Designing a minibinder against a Legionella VipE-like protein

The target is a VipE-like N-terminal domain-containing protein from Legionella.

Target sequence: MPLTQTQRLINTYGASLKNGTISNEELIILLDPNTFTKSEGYVDPNAPVSDSNHSKMDAIKDFVLTIGPTLDSEILHQLTSRMIELSPPGDRNTFMRGSSLEKAFLAFEMAHYPTKAEEHFNSTRVRTEFPGENDIDNLKAVILNPIIAFFQSPPGTDEKLEKLIKLCTDYKEHLKPSLTDDANNLVNKKHAIVTNMLAALTDSTAPNSTTKIKNMEQILTEENKATLKDRRDSFSGARFLESILHILSLGIYSKLTKGTFKFWKSHGEALSDNIEEVSKQQPGMK

Starting binder sequence: MERESRDMIARTERIIARFRREGAPEYAIQSLEVLLRLLREKLERGPGSSARKVIILFEGAKDTIGFLPGDFSEFYDDIDEIAEAYREYAAS

Here is the predicted structure of the unmutated complex.
Amino acid sequence: MPLTQTQRLINTYGASLKNGTISNEELIILLDPNTFTKSEGYVDPNAPVSDSNHSKMDAIKDFVLTIGPTLDSEILHQLTSRMIELSPPGDRNTFMRGSSLEKAFLAFEMAHYPTKAEEHFNSTRVRTEFPGENDIDNLKAVILNPIIAFFQSPPGTDEKLEKLIKLCTDYKEHLKPSLTDDANNLVNKKHAIVTNMLAALTDSTAPNSTTKIKNMEQILTEENKATLKDRRDSFSGARFLESILHILSLGIYSKLTKGTFKFWKSHGEALSDNIEEVSKQQPGMK
Amino acid sequence: MERESRDMIARTERIIARFRREGAPEYAIQSLEVLLRLLREKLERGPGSSARKVIILFEGAKDTIGFLPGDFSEFYDDIDEIAEAYREYAAS
């Protein structure tokens, strides 16, 4: 089976990106406008062939969604800083003009580490082109905020949240008839863990689905996983925990499949429940 | 020049109206509304020293359409034509 563009780039640069040893020469290659091409996907033979920035954006989306979550925050911050400094030489003194990859990395960092990412807007490179606070606000509103929103809730994140809520709800209801008045009873401990998980997934004060899922993950400490898997009662959560971990892994896998990118291209997907539009759209279509 | 300025504004307004009808996220509508405000300011007061910033923002907005939830690719030509018309305006 042939490798996708993202798989090829990860095979070449992935280890050095993750450990922060990637050279400036390699980063310049990644920042080159021609490095990302039309995303490989379903090609309708009757659709017009296109080399638009849209096709390039699909490839960049897939790459950043794959590598970005694997980067610790300091490595991500330093990579973003280096990308800002190394933006293609043809646009010297022009931040954000030449490379869509630097936009995507900055927006990804802002989505996950907003306080640290704000430091980039005080850099000499950014302030030369956007010297006023109104200029930074316009840059954010026009270019960065839509990309930040994408990385805050990538395709399938709302579906992933719904599946996690259903799993937690079902397991909680499974335990409920066997609860005792002793909170230290094993069944009661399991019920408390899944109740906390469900509370995190449904917390209306959390800003987005990604944060709700991350907060739920923090509840799954090694102690809580051991409690869920304990077989001294008939309510072992081993299969429940396996299902949770499987759903958590689907985001990266789903992003590598053509169906997930078509899902993201569906007209109004985040604002409606109709996913048929996603299945009809080609990745990278202009 | 006056007709071309009205065309740029009207086309941007049509895109915003279509985004609202199709239920695009508010951040996408806000992105285009900021562009419309800047476009109006620059067409009224002249492009001045900040013409490059507006061109950068229009070019960047085209790229960001690919990140929206849904398919808004039908507007790429419109955004390109507005950006090109503005580039011609700023060069005159």

The structures and effects on binding described here are a prediction model's presumably sensible guesses, not measurements.

The first mutant of the binder is S31W+I56K+D71A. In the parent, here the starting design, S31 on helix 2 hydrogen-bonds to the backbone of target V142, I56 on helix 3 lies against target T94, R97 and E129, and loop residue D71 has no steady partner. Predicted affinity is much lower. The binder shifts, with W31 meeting target P146 and K56 meeting target R92. Losing the serine's hydrogen bond and putting charge in place of a hydrophobic contact could both contribute.

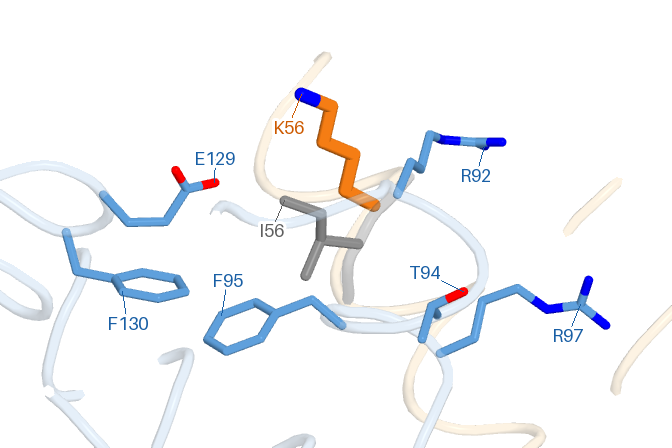
Binder I56K near target R92, T94, R97 and E129, with the old side chain gray, the new one orange and target residues blue. Dashes in these pictures mark polar contacts in a single prediction; the text follows the consensus of the predictions, so the two can differ.

R52K+K53Y alters two helix 3 residues that form salt bridges with target E129 and D135, respectively. The pair is predicted to be neutral, and the parent stays. K52 makes no lasting contact, while Y53 rests against target F130 and D135 as the lysine did. Either these bridges are dispensable or the aromatic ring compensates.

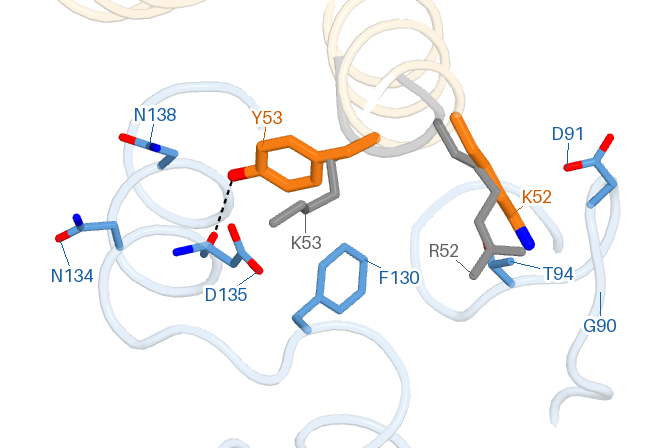
Binder K53Y and R52K, with target T94, F130, D135 and N138.

E22P+L35M replaces a helix 1 glutamate that does not engage the target and a helix 2 leucine that touches target V142. By the model, this mutant is less likely to bind. M35 still reaches that valine in a shifted pose. Proline may disturb helix 1, though its effect cannot be separated from the methionine's.

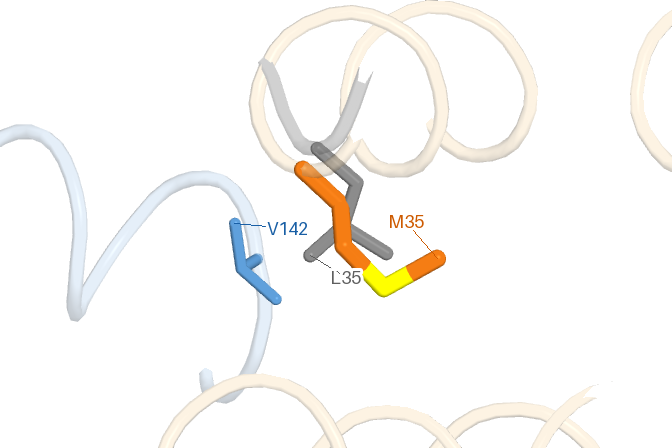
Binder L35M beside target V142.

E22M+S31I changes the same glutamate along with the serine bonded to the backbone of target V142. It is predicted to diminish binding. I31 touches target P146 instead, and binder D63 loses its hydrogen bond to target S100. Tryptophan made the same switch of partner, which suggests that position 31 suits a small hydrogen-bond donor.

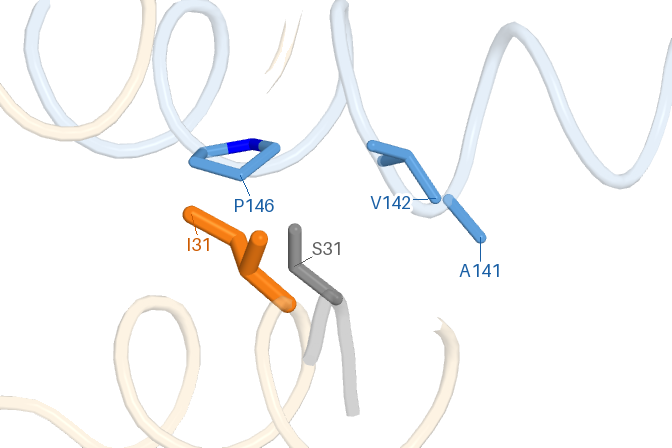
Binder S31I with target A141, V142 and P146.

In V34T+A51S+T64I, the original V34 on helix 2 contacts target N138 and V142. On helix 3, A51 has no steady partner and T64 sits against target I143, P146 and I147. The combination is predicted to be beneficial and becomes the parent. T34 adds target A141, I64 keeps target I143 and P146, and the adjusted pose brings binder L57 onto target F130 and L139. Isoleucine plausibly suits its nonpolar surroundings better than threonine, but no single replacement can take the credit.

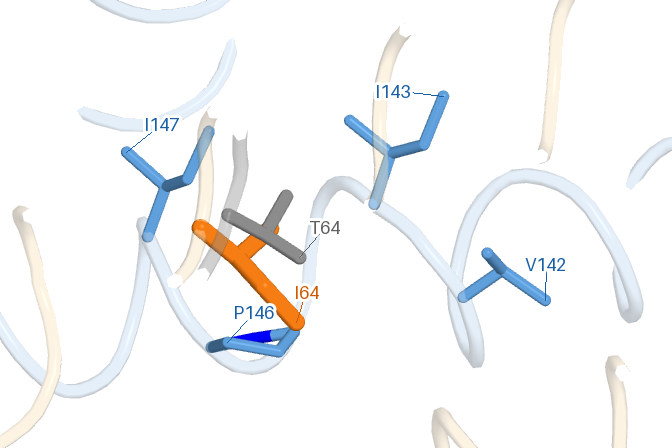
Binder T64I among target V142, I143, P146 and I147.

R37P+S73E replaces a helix 2 arginine that hydrogen-bonds to target N138 and a helix 4 serine without a stable contact. The mutant is far less likely to bind, according to the model, which cannot place it on the target with confidence. Proline cannot supply the arginine's hydrogen bond and probably distorts helix 2, although the added glutamate may also matter.

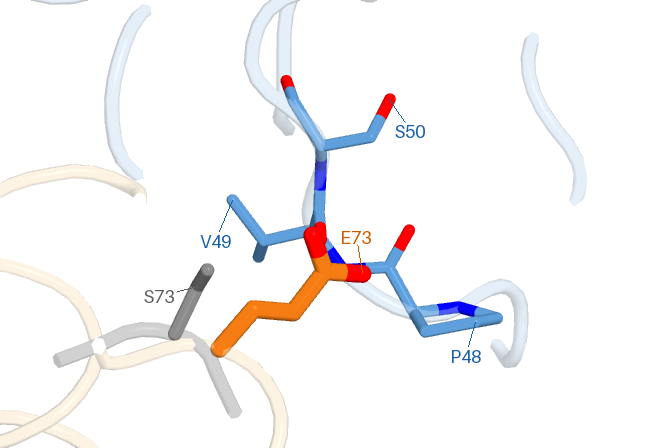
Binder S73E, laid onto the parent's pose, near target P48, V49 and S50.

Next is L57I+L68M. Binder L57 nestles among target F130, N138, L139, V142 and I143, whereas loop residue L68 only grazes target P146. Predicted affinity falls sharply. I57 retains only target V142, M68 brushes target K61, and binder I64 loses target I143. Shape seems to count at position 57, since isoleucine is as hydrophobic as leucine but branches nearer the backbone.

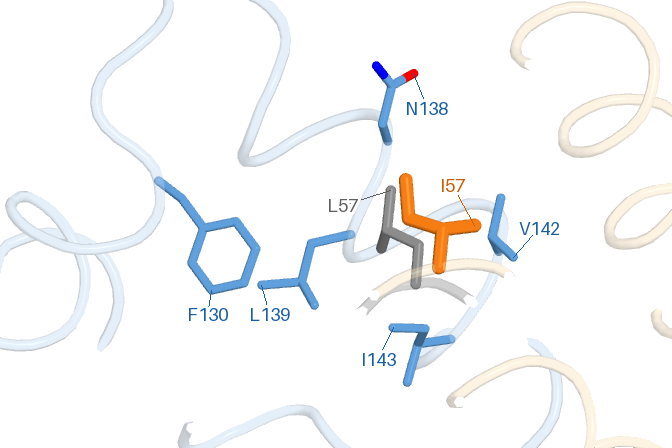
Binder L57I with target F130, N138, L139, V142 and I143.

E22D+L32M changes residues on helices 1 and 2, neither in steady contact with the target. It is predicted to boost binding, and both replacements are carried into the new parent. D22 and M32 also stay off the interface, while binder R52 settles against target E129. The contacts do not really explain the gain, which might arise within the binder's own fold.

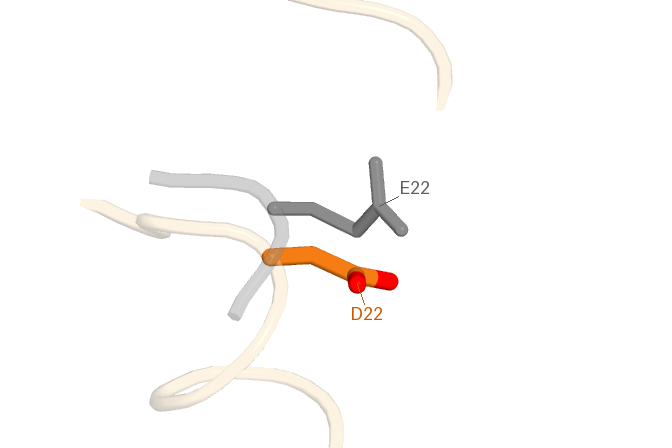
Binder E22D, with no target residue near enough to draw.

Y27L+I56V+L57G trims three side chains: Y27 on helix 2 lies against target P146 and A149, I56 now against target E129 and F130, and L57 in the patch around target L139. The set is predicted to be strongly deleterious. L27 moves to target N145, V56 to target R97, and G57 hardly reaches target V142. Lost hydrophobic packing is the likely cause, consistent with the earlier replacement of L57.

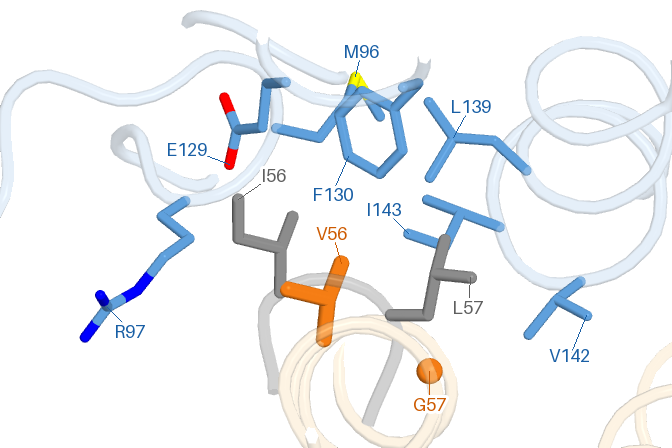
Binder I56V and L57G, with target R97, E129, F130, L139 and V142.

K53D+Y76D replaces the lysine paired with target D135 and a helix 4 tyrosine resting on target S50 and N53. Modelled affinity is far lower than the parent's. D53 puts a negative charge beside target D135, D76 only skims target N53 and H54, and binder T34 and R37 let go of target N138. Since tyrosine was tolerated at 53, repulsion is a better explanation than the missing salt bridge, perhaps compounded by losing the ring at 76.

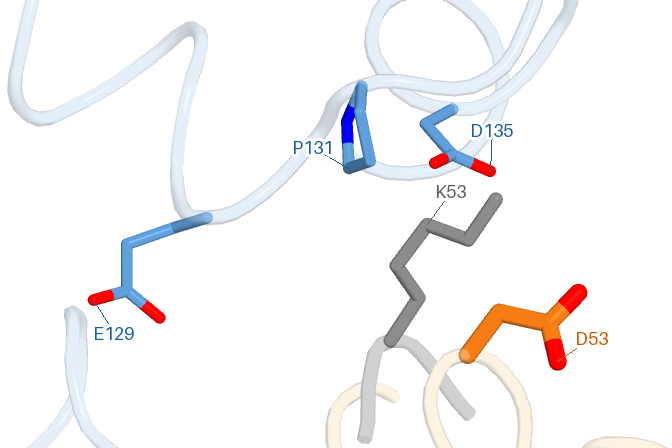
Binder K53D near target E129, P131 and D135.

In L38A+E59K, the helix 2 leucine touches target N138. The helix 3 glutamate, paired with target R97 at the start, has no steady partner in this parent. The replacements are predicted to diminish binding greatly, and no reliable pose emerges. Alanine may leave a packing gap, and lysine may be repelled by the target's nearby R97 and K103, but both ideas are conjecture.

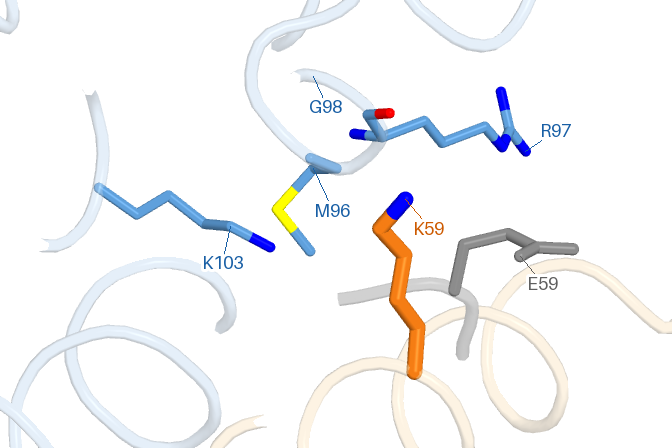
Binder E59K with target M96, R97, G98 and K103.

K53I+E59D+G66S lies entirely on helix 3, where K53 pairs with target D135, E59 is unengaged, and the backbone of G66 hydrogen-bonds to target K61. The model finds this mutant less likely to bind. S66 keeps the backbone bond, D59 remains unengaged, and I53 touches target F130 and D135. On helix 2, however, T34 loses target N138 and A141, and L35 loses target V142. That loosening may matter more than the salt bridge, which K53Y also gave up.

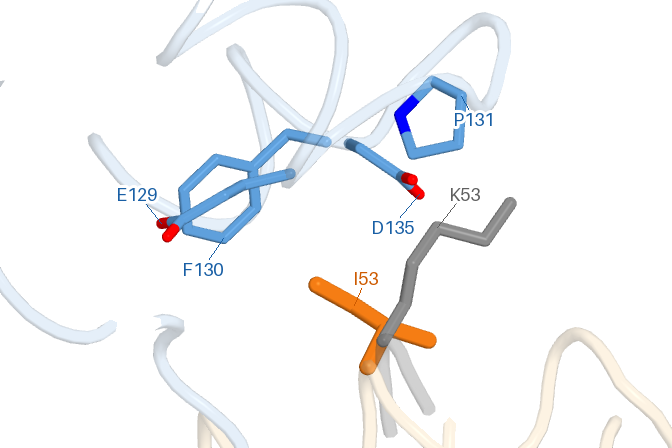
Binder K53I beside target E129, F130, P131 and D135.

I56F+G60D+D63E enlarges three helix 3 residues. I56 contacts target E129 and F130, and G60 lightly brushes target K103 and I143. D63 touches target M57, hydrogen-bonds to target S100 and forms a salt bridge with target K103. The predicted effect is severely deleterious. D60 takes over that bridge and presses against target M96 and I143, E63 keeps the aspartate's other partners, and F56 merely grazes target F95. A carboxylate among nonpolar residues and a bulkier ring may together push the binder out of place.

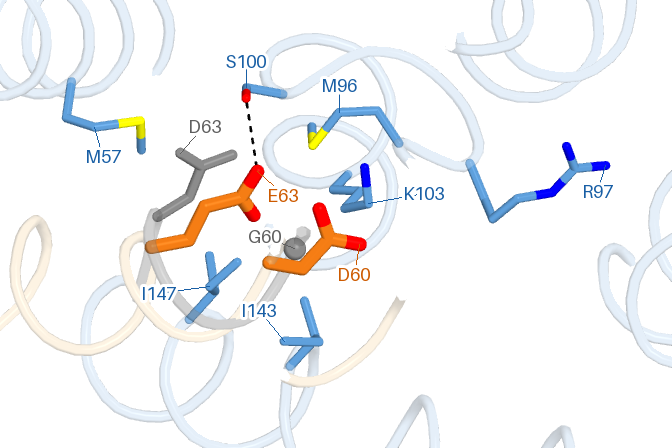
Binder D63E and G60D, with target M57, M96, S100, K103 and I143.

R52K+E59W replaces the unengaged glutamate and an arginine that pairs with target E129 while lying near the like-charged target R97. The result is predicted to be neutral, so the parent is kept. K52 makes only glancing contact with target N93, T94 and E129, while W59 lies against target R92 and R97. Both mutants containing R52K leave the prediction about unchanged, suggesting that the arginine is not essential.

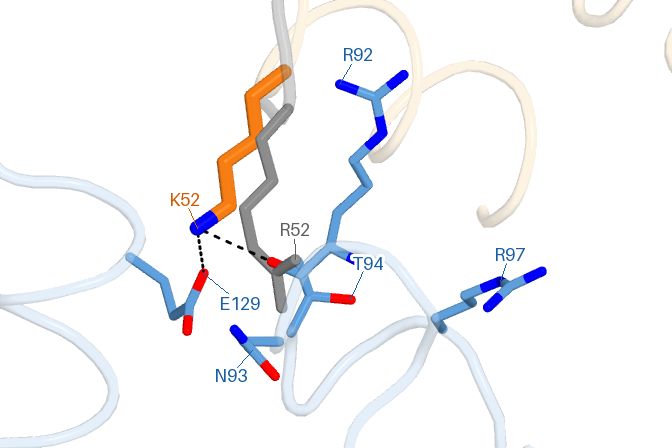
Binder R52K near target N93, T94, R97 and E129.

The best design overall is E22D+L32M+V34T+A51S+T64I, with a confidently modelled interface and a predicted affinity far higher than the starting design's.

Final binder sequence: MERESRDMIARTERIIARFRRDGAPEYAIQSMETLLRLLREKLERGPGSSSRKVIILFEGAKDIIGFLPGDFSEFYDDIDEIAEAYREYAAS

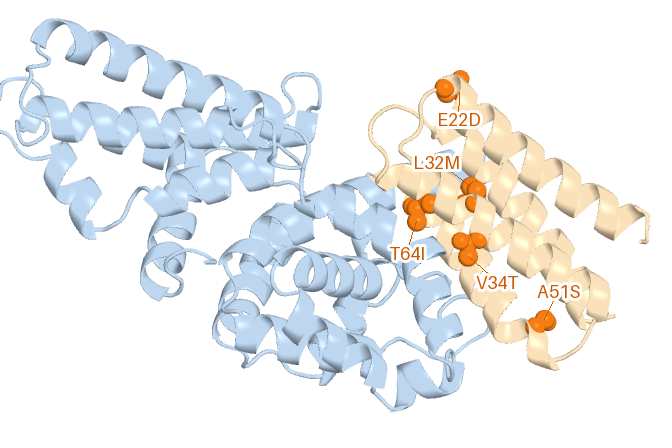
The final complex, with the target pale blue, the binder pale orange and side chains that differ from the start as orange spheres.

The predictions favor a binder whose helix 3 lays well-fitted hydrophobic side chains along the target: I56 against target F130, L57 among target L139, V142 and I143, I64 against target I143 and P146, and the untested F67 against target I147, F150 and F151. On helix 2 they favor a small hydrogen-bond donor at 31 and threonine at 34, both beside target V142, with R37 and L38 meeting target N138. Binder Y27 and Y76 add aromatic contacts at the edges, and binder D63 engages target S100 and K103. Binder positions 52, 53 and 59 tolerate some change, and D22 with M32 appears to help indirectly.

The predictions disfavor proline within helices, bulk at 31, a smaller or differently branched residue at 57, negative charge facing target D135, and a carboxylate in place of binder G60. Because every mutant combines replacements, each of these single-position preferences remains an inference.